Minibinder variants against an AraC-type arabinose-binding/dimerisation domain

The starting design is a 66-residue minibinder that sits with its third strand paired against a strand of its target, an AraC-type arabinose-binding/dimerisation domain-containing protein. All structures and effects here are computed rather than measured, with each effect drawn from a comparison of predicted interfaces.

Target sequence: MQQFRFDKAAGLKVTYYNSNFIMTRIAKLDSLVQIGCMHLDNGGLIGYHQAAVPQLLLIVEGDGWIRTEHEKHFIQKGDAVFLEKGEWHETRTDNGMTAISIESTGLNPEEFMVKKR

Starting design: MEPDDKLAILKLETDNGPRYLSFFQNGKGNSIIALYDDEPDPKIIAEILKGLLDDDPEVEASITPR

Backbone model:
């Protein structure tokens, strides 16, 4: 499992066409992609399972924990978690969390995303 | 933006207001995904995302670390 930041501080300033906004690049892909949004209420759980394909989880609101076979990490708004195919993982929240799931065989978040220390 | 290009912008409702996700795909099936805190202008980001897929040096030079 790898962790990244995608908050505004990790973004890039765009000046094309005299623009002035921040864009955070997530992925550049040449394969099919599935994108979903998961809304977890207080005490919410995404049960322990294997990633069927490489998966990127973007925490857009709230906080919680993710555990794998080997690690347990706190995750919060602005954190991204990358899981390789076959990795076992479980996500929990006490107070709620909104997350975007991106799934594709072509995911390589190191190409664009800032690593979390 | 070319006739076979596709752009989708998803509004993501959160407790602290909306965020936006863009998905751009060219006619060859290459795609790029990005996130924004403010609603992006579709015409502007379509040209930028297309340029990034095409490795356009002018577009690449117009995006910089903060």
């Amino acid at each position: 499992m790898q962790q990244f930041r995608f908050d505004k501080a990790a973004g890039l300033k765009v000046t094309y066409y005299n623009s002035n906004f921040i864009m955070t690049r997530i992925a550049k892909l040449d394969s099919l992609v599935q994108i979903g949004c998961m809304h977890l209420d207080n005490g919410g759980l995404i049960g322990y399972h294997q990633a069927a394909v490489p998966q990127l989880l973007l925490i857009v609101e709230g906080d919680g924990w993710i555990r794998t076979e080997h690690e347990k990490h706190f995750i919060q708004k602005g954190d991204a978690v990358f899981l390789e195919k076959g990795e076992w993982h479980e996500t929990r929240t006490d107070n709620g969390m909104t997350a975007i799931s991106i799934e594709s065989t072509g995911l390589n978040p190191e190409e664009f995303m800032v690593k979390k220390r | 933006m070319e006739p076979d290009d596709k752009l989708a912008i998803l509004k993501l409702e959160t407790d602290n207001g909306p965020r936006y996700l863009s998905f751009f795909q060219n006619g060859k099936g290459n795609s790029i995904i990005a996130l924004y805190d403010d609603e992006p202008d579709p015409k502007i980001i379509a040209e930028i995302l297309k340029g990034l897929l095409d490795d356009d040096p002018e577009v690449e030079a117009s995006i910089t670390p903060r």

Along the paired strand, binder Ser31, Ile33 and Leu35 form backbone hydrogen bonds with target Thr24, Ile26, Ala27 and Leu29. The binder's first helix lays Ile44, Ile45 and Ile48 over a largely aromatic patch made of target Val14, Tyr16, Tyr17 and Phe21. Near the binder's C-terminus, Ser62 and Thr64 pair with the backbone of target Thr15 and Lys13, while the loop after its first strand lies beside target Glu61. Each trial makes a mutation in the working design, meaning the best binder up to that point.

Trial 1. N30V and predicted binding to the target: no clear shift. Binder Asn30, in the third strand, only grazes target Leu29 and Asp30. Valine rests against target Lys28 instead, and the salt bridge between that lysine and binder Asp55 disappears. The new nonpolar contact and the lost charge pair may roughly cancel. Asn30 stays.

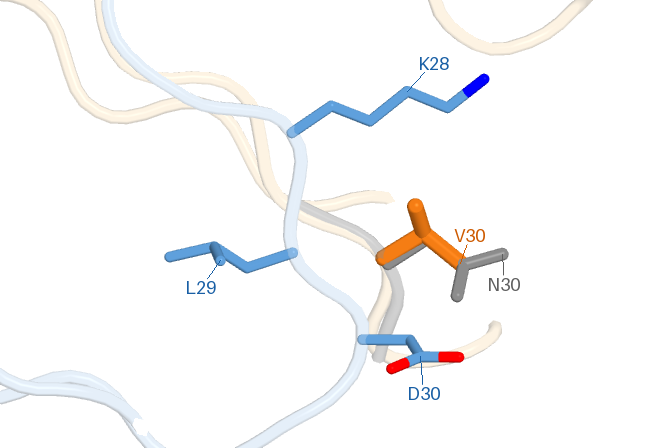
N30V near target Lys28, Leu29 and Asp30, with the old side chain in gray, the new one in orange and target residues in blue. The close-ups each come from a single predicted structure, whose polar contacts are dashed; the text counts only contacts that most of the models share.

Trial 2. As long as S31P is included, the binder is predicted to fall far behind the working design. Binder Ser31, in the third strand, shares a backbone hydrogen bond with target Leu29. With proline there, the binder cannot be placed reliably on the target. Proline has no amide hydrogen and restricts the backbone, so it probably disrupts the strand pairing. Ser31 is retained.

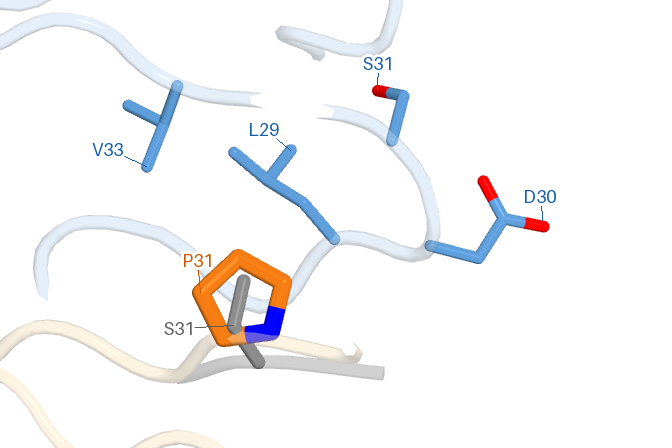
S31P with target Leu29, Asp30, Ser31 and Val33.

Trial 3. After E58D, the binder is expected to hold the target about as tightly as the working design does. Binder Glu58, in the second helix, leans against target Tyr16, which the shorter aspartate hardly reaches. The charge is unchanged, and the weakened contact seems to matter little. Glu58 stays.

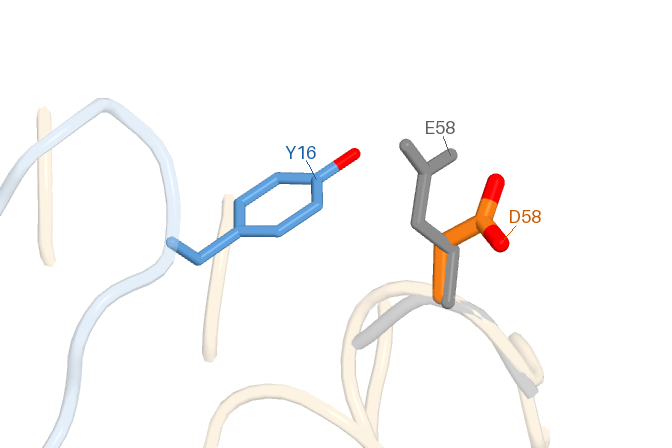
E58D beside target Tyr16.

Trial 4. Once R66K is made, the modelled binder binds much as before. Arg66, the binder's last residue, lies against target Ile22. Lysine keeps that contact and the positive charge, and it also touches target Ala9 and hydrogen-bonds to the backbone of target Lys8. Such additions may be worth little at a chain end, which is often mobile. The mutation is not kept.

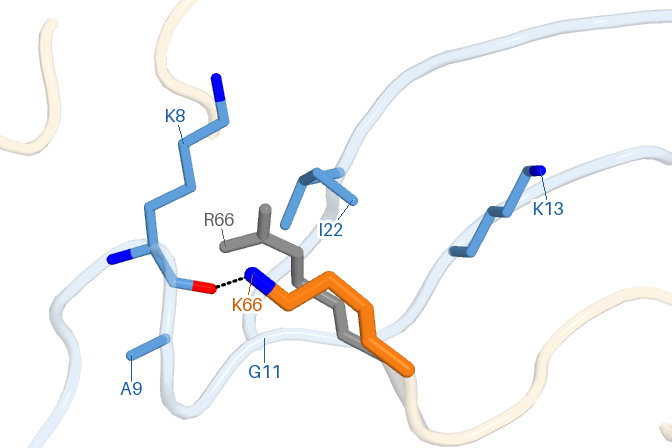
R66K among target Lys8, Ala9, Gly11, Lys13 and Ile22.

Trial 5. E47N and predicted binding to the target: essentially level. Position 47, in the binder's first helix, contacts target Tyr17 as either glutamate or asparagine, which suggests that the contact needs no negative charge. Elsewhere, binder Asn16 stops resting against target Glu61, at no evident cost. Glu47 remains.

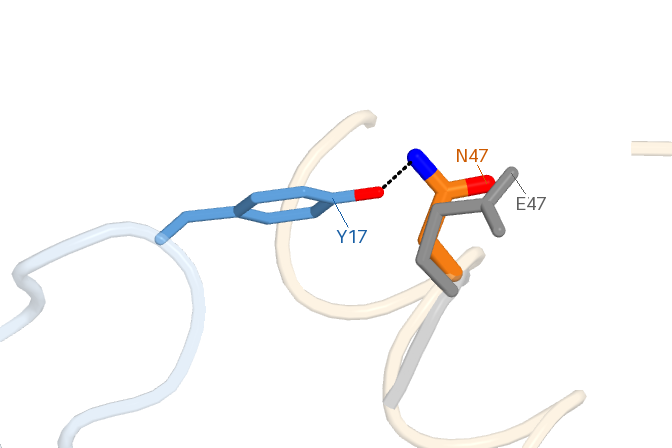
E47N beside target Tyr17.

Trial 6. As long as R19E is included, the binder is predicted to outbind the working design. Binder Arg19, in the second strand, brushes target Val60 and Lys77, and glutamate is just as lightly engaged with target Phe6 and Lys77. The larger changes lie elsewhere. Binder Thr14 and Asn16 leave target Glu61, Thr14 now hydrogen-bonds to target Lys77, and the backbone of binder Asp15 bonds to Glu61. Binder Asp37 also meets target Lys8. Reversing a positive charge near the target's Lys77 plausibly eases repulsion and lets the neighbouring binder loop resettle. R19E joins the working design.

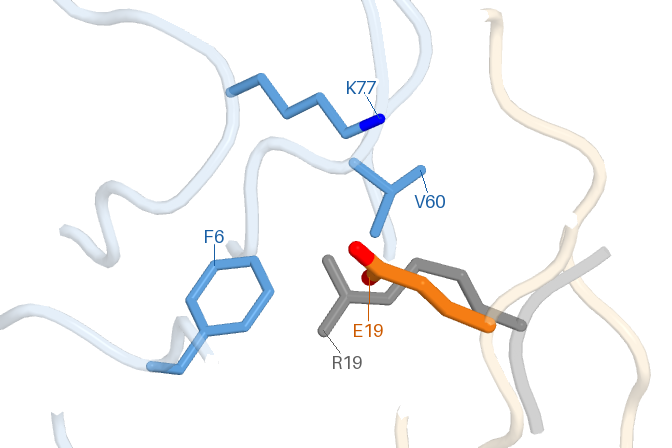
R19E with target Phe6, Val60 and Lys77.

Trial 7. After R66N, the binder's computed hold on the target is about that of the working design. The binder's terminal Arg66 by now hydrogen-bonds to the backbone of target Lys8 as well as touching target Ile22. Asparagine does both and adds a backbone hydrogen bond with target Gly11, but binder Pro65 comes away from target Leu12. The exchange appears even, and Arg66 stays.

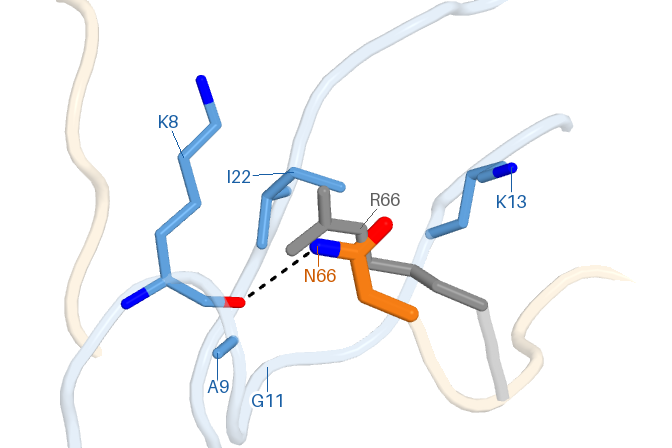
R66N among target Lys8, Ala9, Gly11, Lys13 and Ile22.

Trial 8. Once I45M is made, the binder is predicted to bind more loosely. Both side chains reach target Phe21 from the binder's first helix. With methionine, binder Asp37 gains packing and hydrogen bonds with target Ile22, while binder Leu35 loses touch with target Ile26. The longer, more flexible side chain may fit the aromatic ring less snugly and shift the paired strand, though the contacts do not settle the cause. Ile45 is retained.

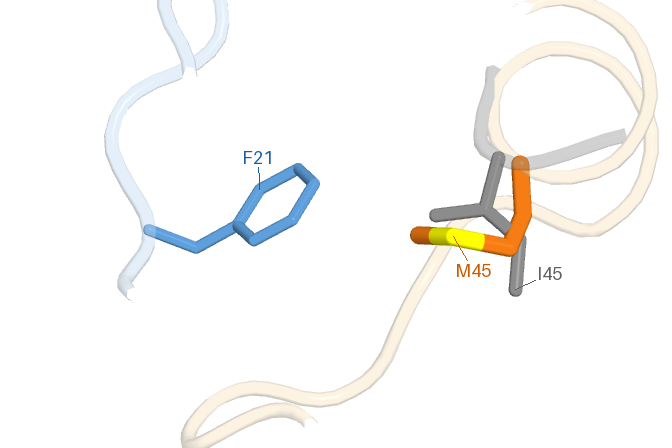
I45M beside target Phe21.

Trial 9. F23I and predicted binding to the target: sharply downward. Binder Phe23, in the second strand, spans target Val33 and Ile35, whereas isoleucine reaches only the latter. A new contact between binder Asn30 and target Asp30 and a hydrogen bond from the backbone of binder Leu53 to target Lys28 do not compensate. A side chain that branches so near the backbone probably has the wrong shape to cover this hydrophobic patch. Phe23 stays.

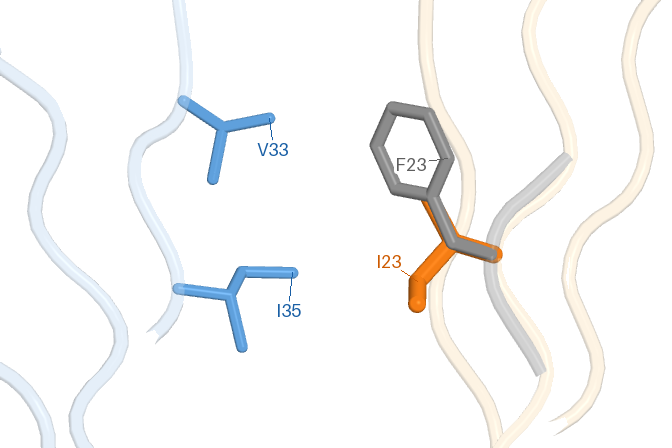
F23I with target Val33 and Ile35.

Trial 10. As long as D37E is included, the binder is expected to underperform the working design. Binder Asp37, in the loop after the third strand, lies against target Lys8 and forms a salt bridge with it. Glutamate still touches the lysine but loses the bridge. Since the charge is the same, the extra methylene likely carries the carboxylate out of position. Asp37 remains.

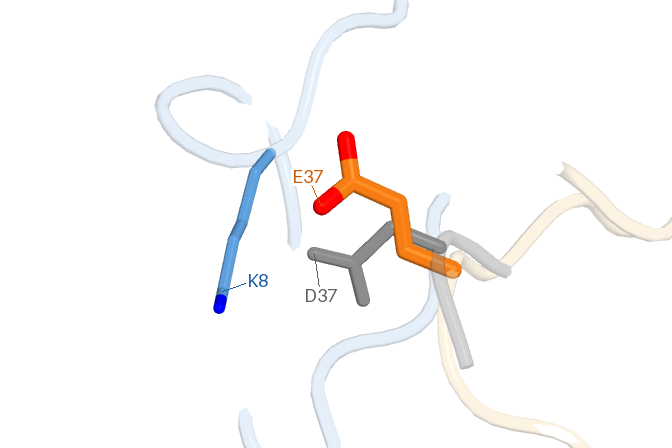
D37E beside target Lys8.

Trial 11. After P40V, the binder is predicted to hold the target more tightly than the working design does. Binder Pro40, in the loop before the first helix, has no lasting contact with the target. Valine settles against target Phe21, and binder Asp38 now meets the same ring, although binder Ile33 loses its packing against target Ala27. Fuller burial of the phenylalanine, perhaps helped by a less constrained loop, is a likely source of the gain. The working design becomes R19E/P40V.

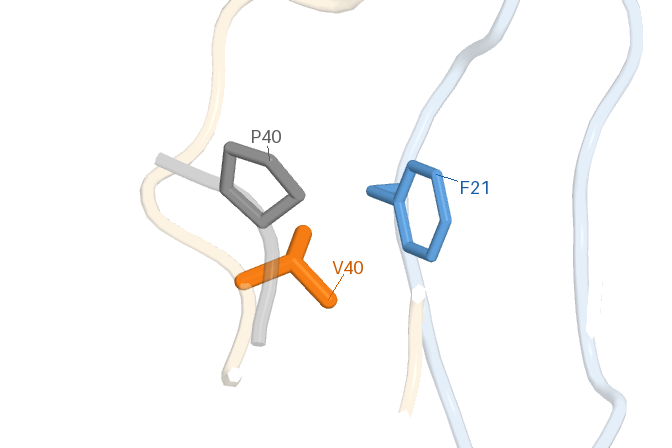
P40V beside target Phe21.

Trial 12. Once F23L is made, predicted binding stays much as before. In the current working design, binder Phe23 rests on target Val33. Leucine preserves that contact, and binder Ile33 regains its packing against target Ala27. Set beside F23I, this suggests that position 23 can do without an aromatic ring if its hydrophobic side chain still reaches the target's Val33. With no clear gain, Phe23 stays.

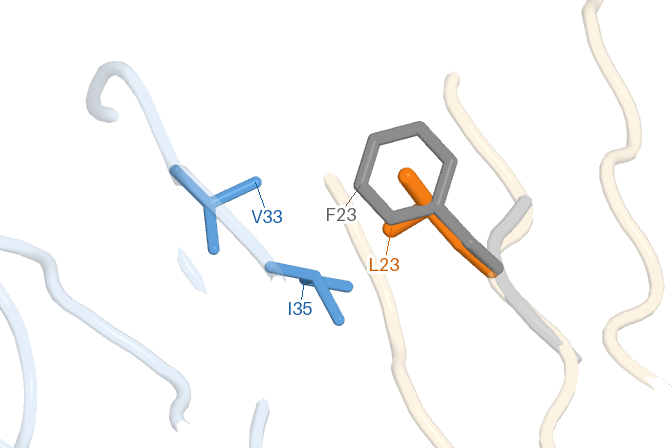
F23L with target Val33 and Ile35.

Trial 13. L35I and predicted binding to the target: upward. Binder Leu35, in the third strand, contacts target Phe6 and pairs with the backbone of target Thr24. Isoleucine keeps both interactions and also fits against target Thr24 and Ile26. Further across the sheet, binder Leu10, Leu12 and Leu21 pick up target Ile100, Cys37 and Ile35, respectively. Beta-branched residues suit strands, and this one may seat the whole sheet more closely. The working design becomes R19E/L35I/P40V.

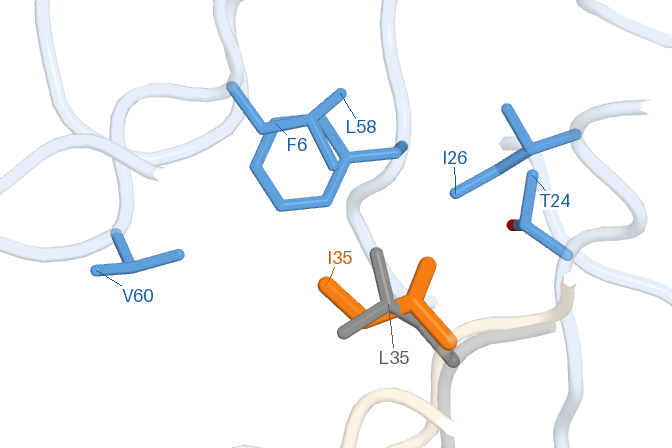
L35I among target Phe6, Thr24, Ile26, Leu58 and Val60.

Trial 14. With R66N included on this newer background, the binder is predicted to track the working design closely. Asparagine again keeps the terminal arginine's contacts with target Lys8 and Ile22 and adds a backbone hydrogen bond with target Gly11. Binder Pro65 loses target Leu12, and binder Ile35 loses its packing against target Thr24. Gains and losses again seem to balance, and Arg66 is retained.

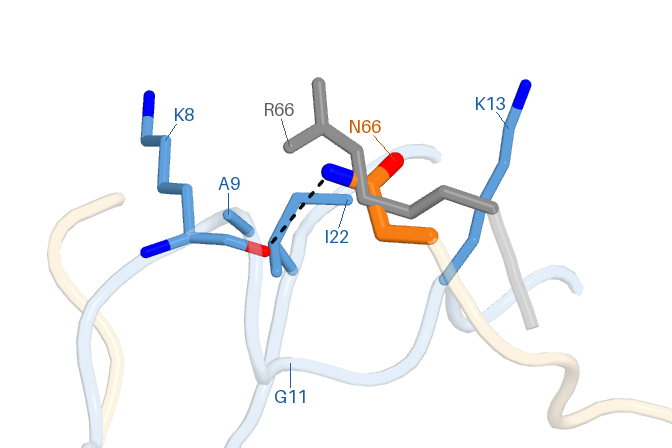
R66N with target Lys8, Ala9, Gly11, Lys13 and Ile22.

Trial 15. After D38K, the modelled binder holds on about as tightly as the working design does. Like aspartate, lysine at this loop position touches target Phe21, and it adds a hydrogen bond to the backbone of target Asn20. Binder Thr14 and Ile33 gain packing against target Lys77 and Ile35, respectively, and binder Asp37 pairs with the backbone of target Ile22. However, the contacts that binder Leu10, Leu12 and Leu21 gained with L35I are lost, which may offset the additions. Asp38 stays.

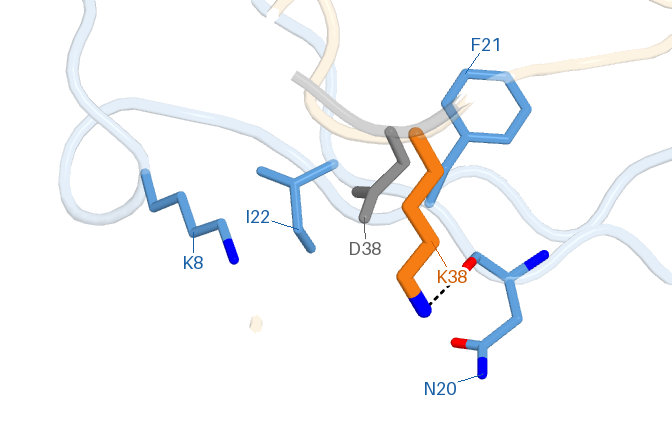
D38K among target Lys8, Asn20, Phe21 and Ile22.

Trial 16. Once Y36S is made, the binder is expected to bind more loosely. Binder Tyr36, at the end of the third strand, covers target Phe21 and Met23, while the small, polar serine touches only Phe21. The recently gained contacts of binder Leu10, Leu12 and Leu21 also go. Because D38K sheds those without a net penalty, uncovering the target's Met23 is the likelier cause. Tyr36 remains.

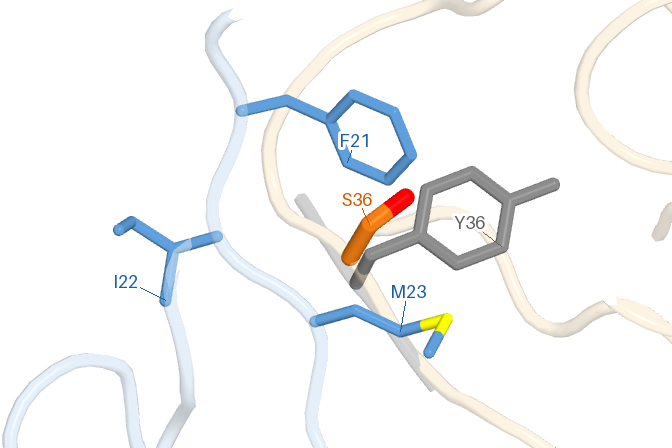
Y36S with target Phe21, Ile22 and Met23.

Trial 17. D15S and predicted binding to the target: no appreciable change. Binder Asp15, in the loop after the first strand, hydrogen-bonds through its backbone to target Glu61 but also sets a negative side chain against that acid. Serine keeps the backbone bond and replaces the like-charge contact with a further hydrogen bond. The local chemistry looks more favorable, but binder Leu10, Leu12 and Leu21 again lose their added contacts, possibly cancelling the benefit. Asp15 stays.

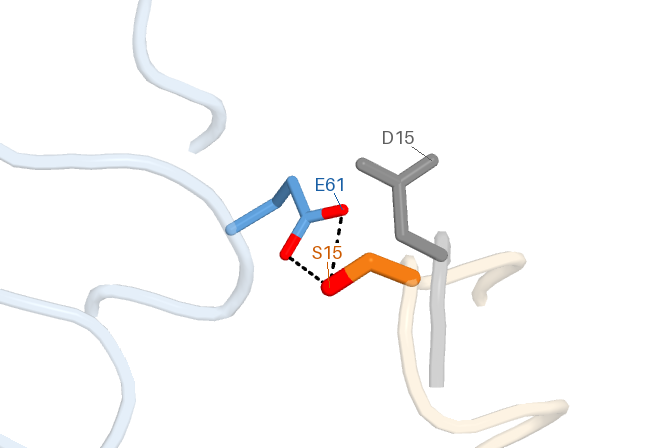
D15S beside target Glu61.

The best design overall is R19E/L35I/P40V. It has a confidently modelled interface and is predicted to bind far better than the starting design.

Final design: MEPDDKLAILKLETDNGPEYLSFFQNGKGNSIIAIYDDEVDPKIIAEILKGLLDDDPEVEASITPR

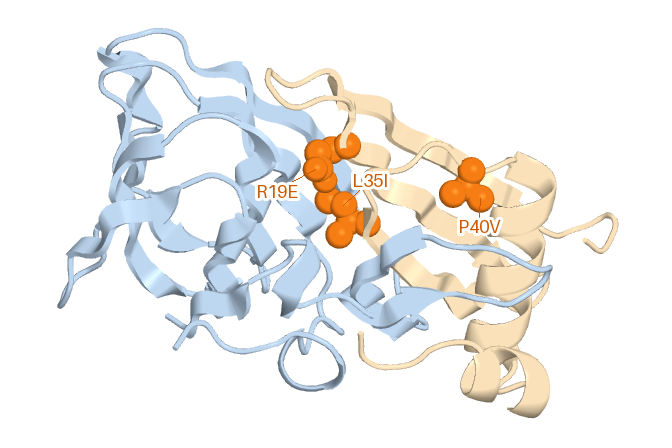
The whole final complex, with the target in pale blue, the binder in pale orange and the side chains changed by R19E/L35I/P40V as orange spheres.

For this target, the predictions favor a binder built on backbone pairing, with well-fitted hydrophobic side chains around it. Binder positions 31, 33 and 35 pair with the target strand from Thr24 to Leu29, and positions 62 and 64 pair with target Thr15 and Lys13. Shape matters as well as hydrophobicity: isoleucine is preferred to leucine at binder position 35, yet position 23 needs a side chain such as phenylalanine or leucine that reaches target Val33. Around target Phe21 and Met23, the favored binder residues are a large Tyr36 together with the compact, branched Val40 and Ile45.

Among the binder's polar positions, the predictions favor glutamate over arginine at 19, near target Lys77, and the short aspartate at 37, near target Lys8. Binder positions 15, 30, 38, 47, 58 and 66 tolerate the substitutions tried, and extra hydrogen bonds there bring no clear predicted gain. The changes to avoid most are proline at 31 and isoleucine at 23, followed by serine at 36, glutamate at 37 and methionine at 45.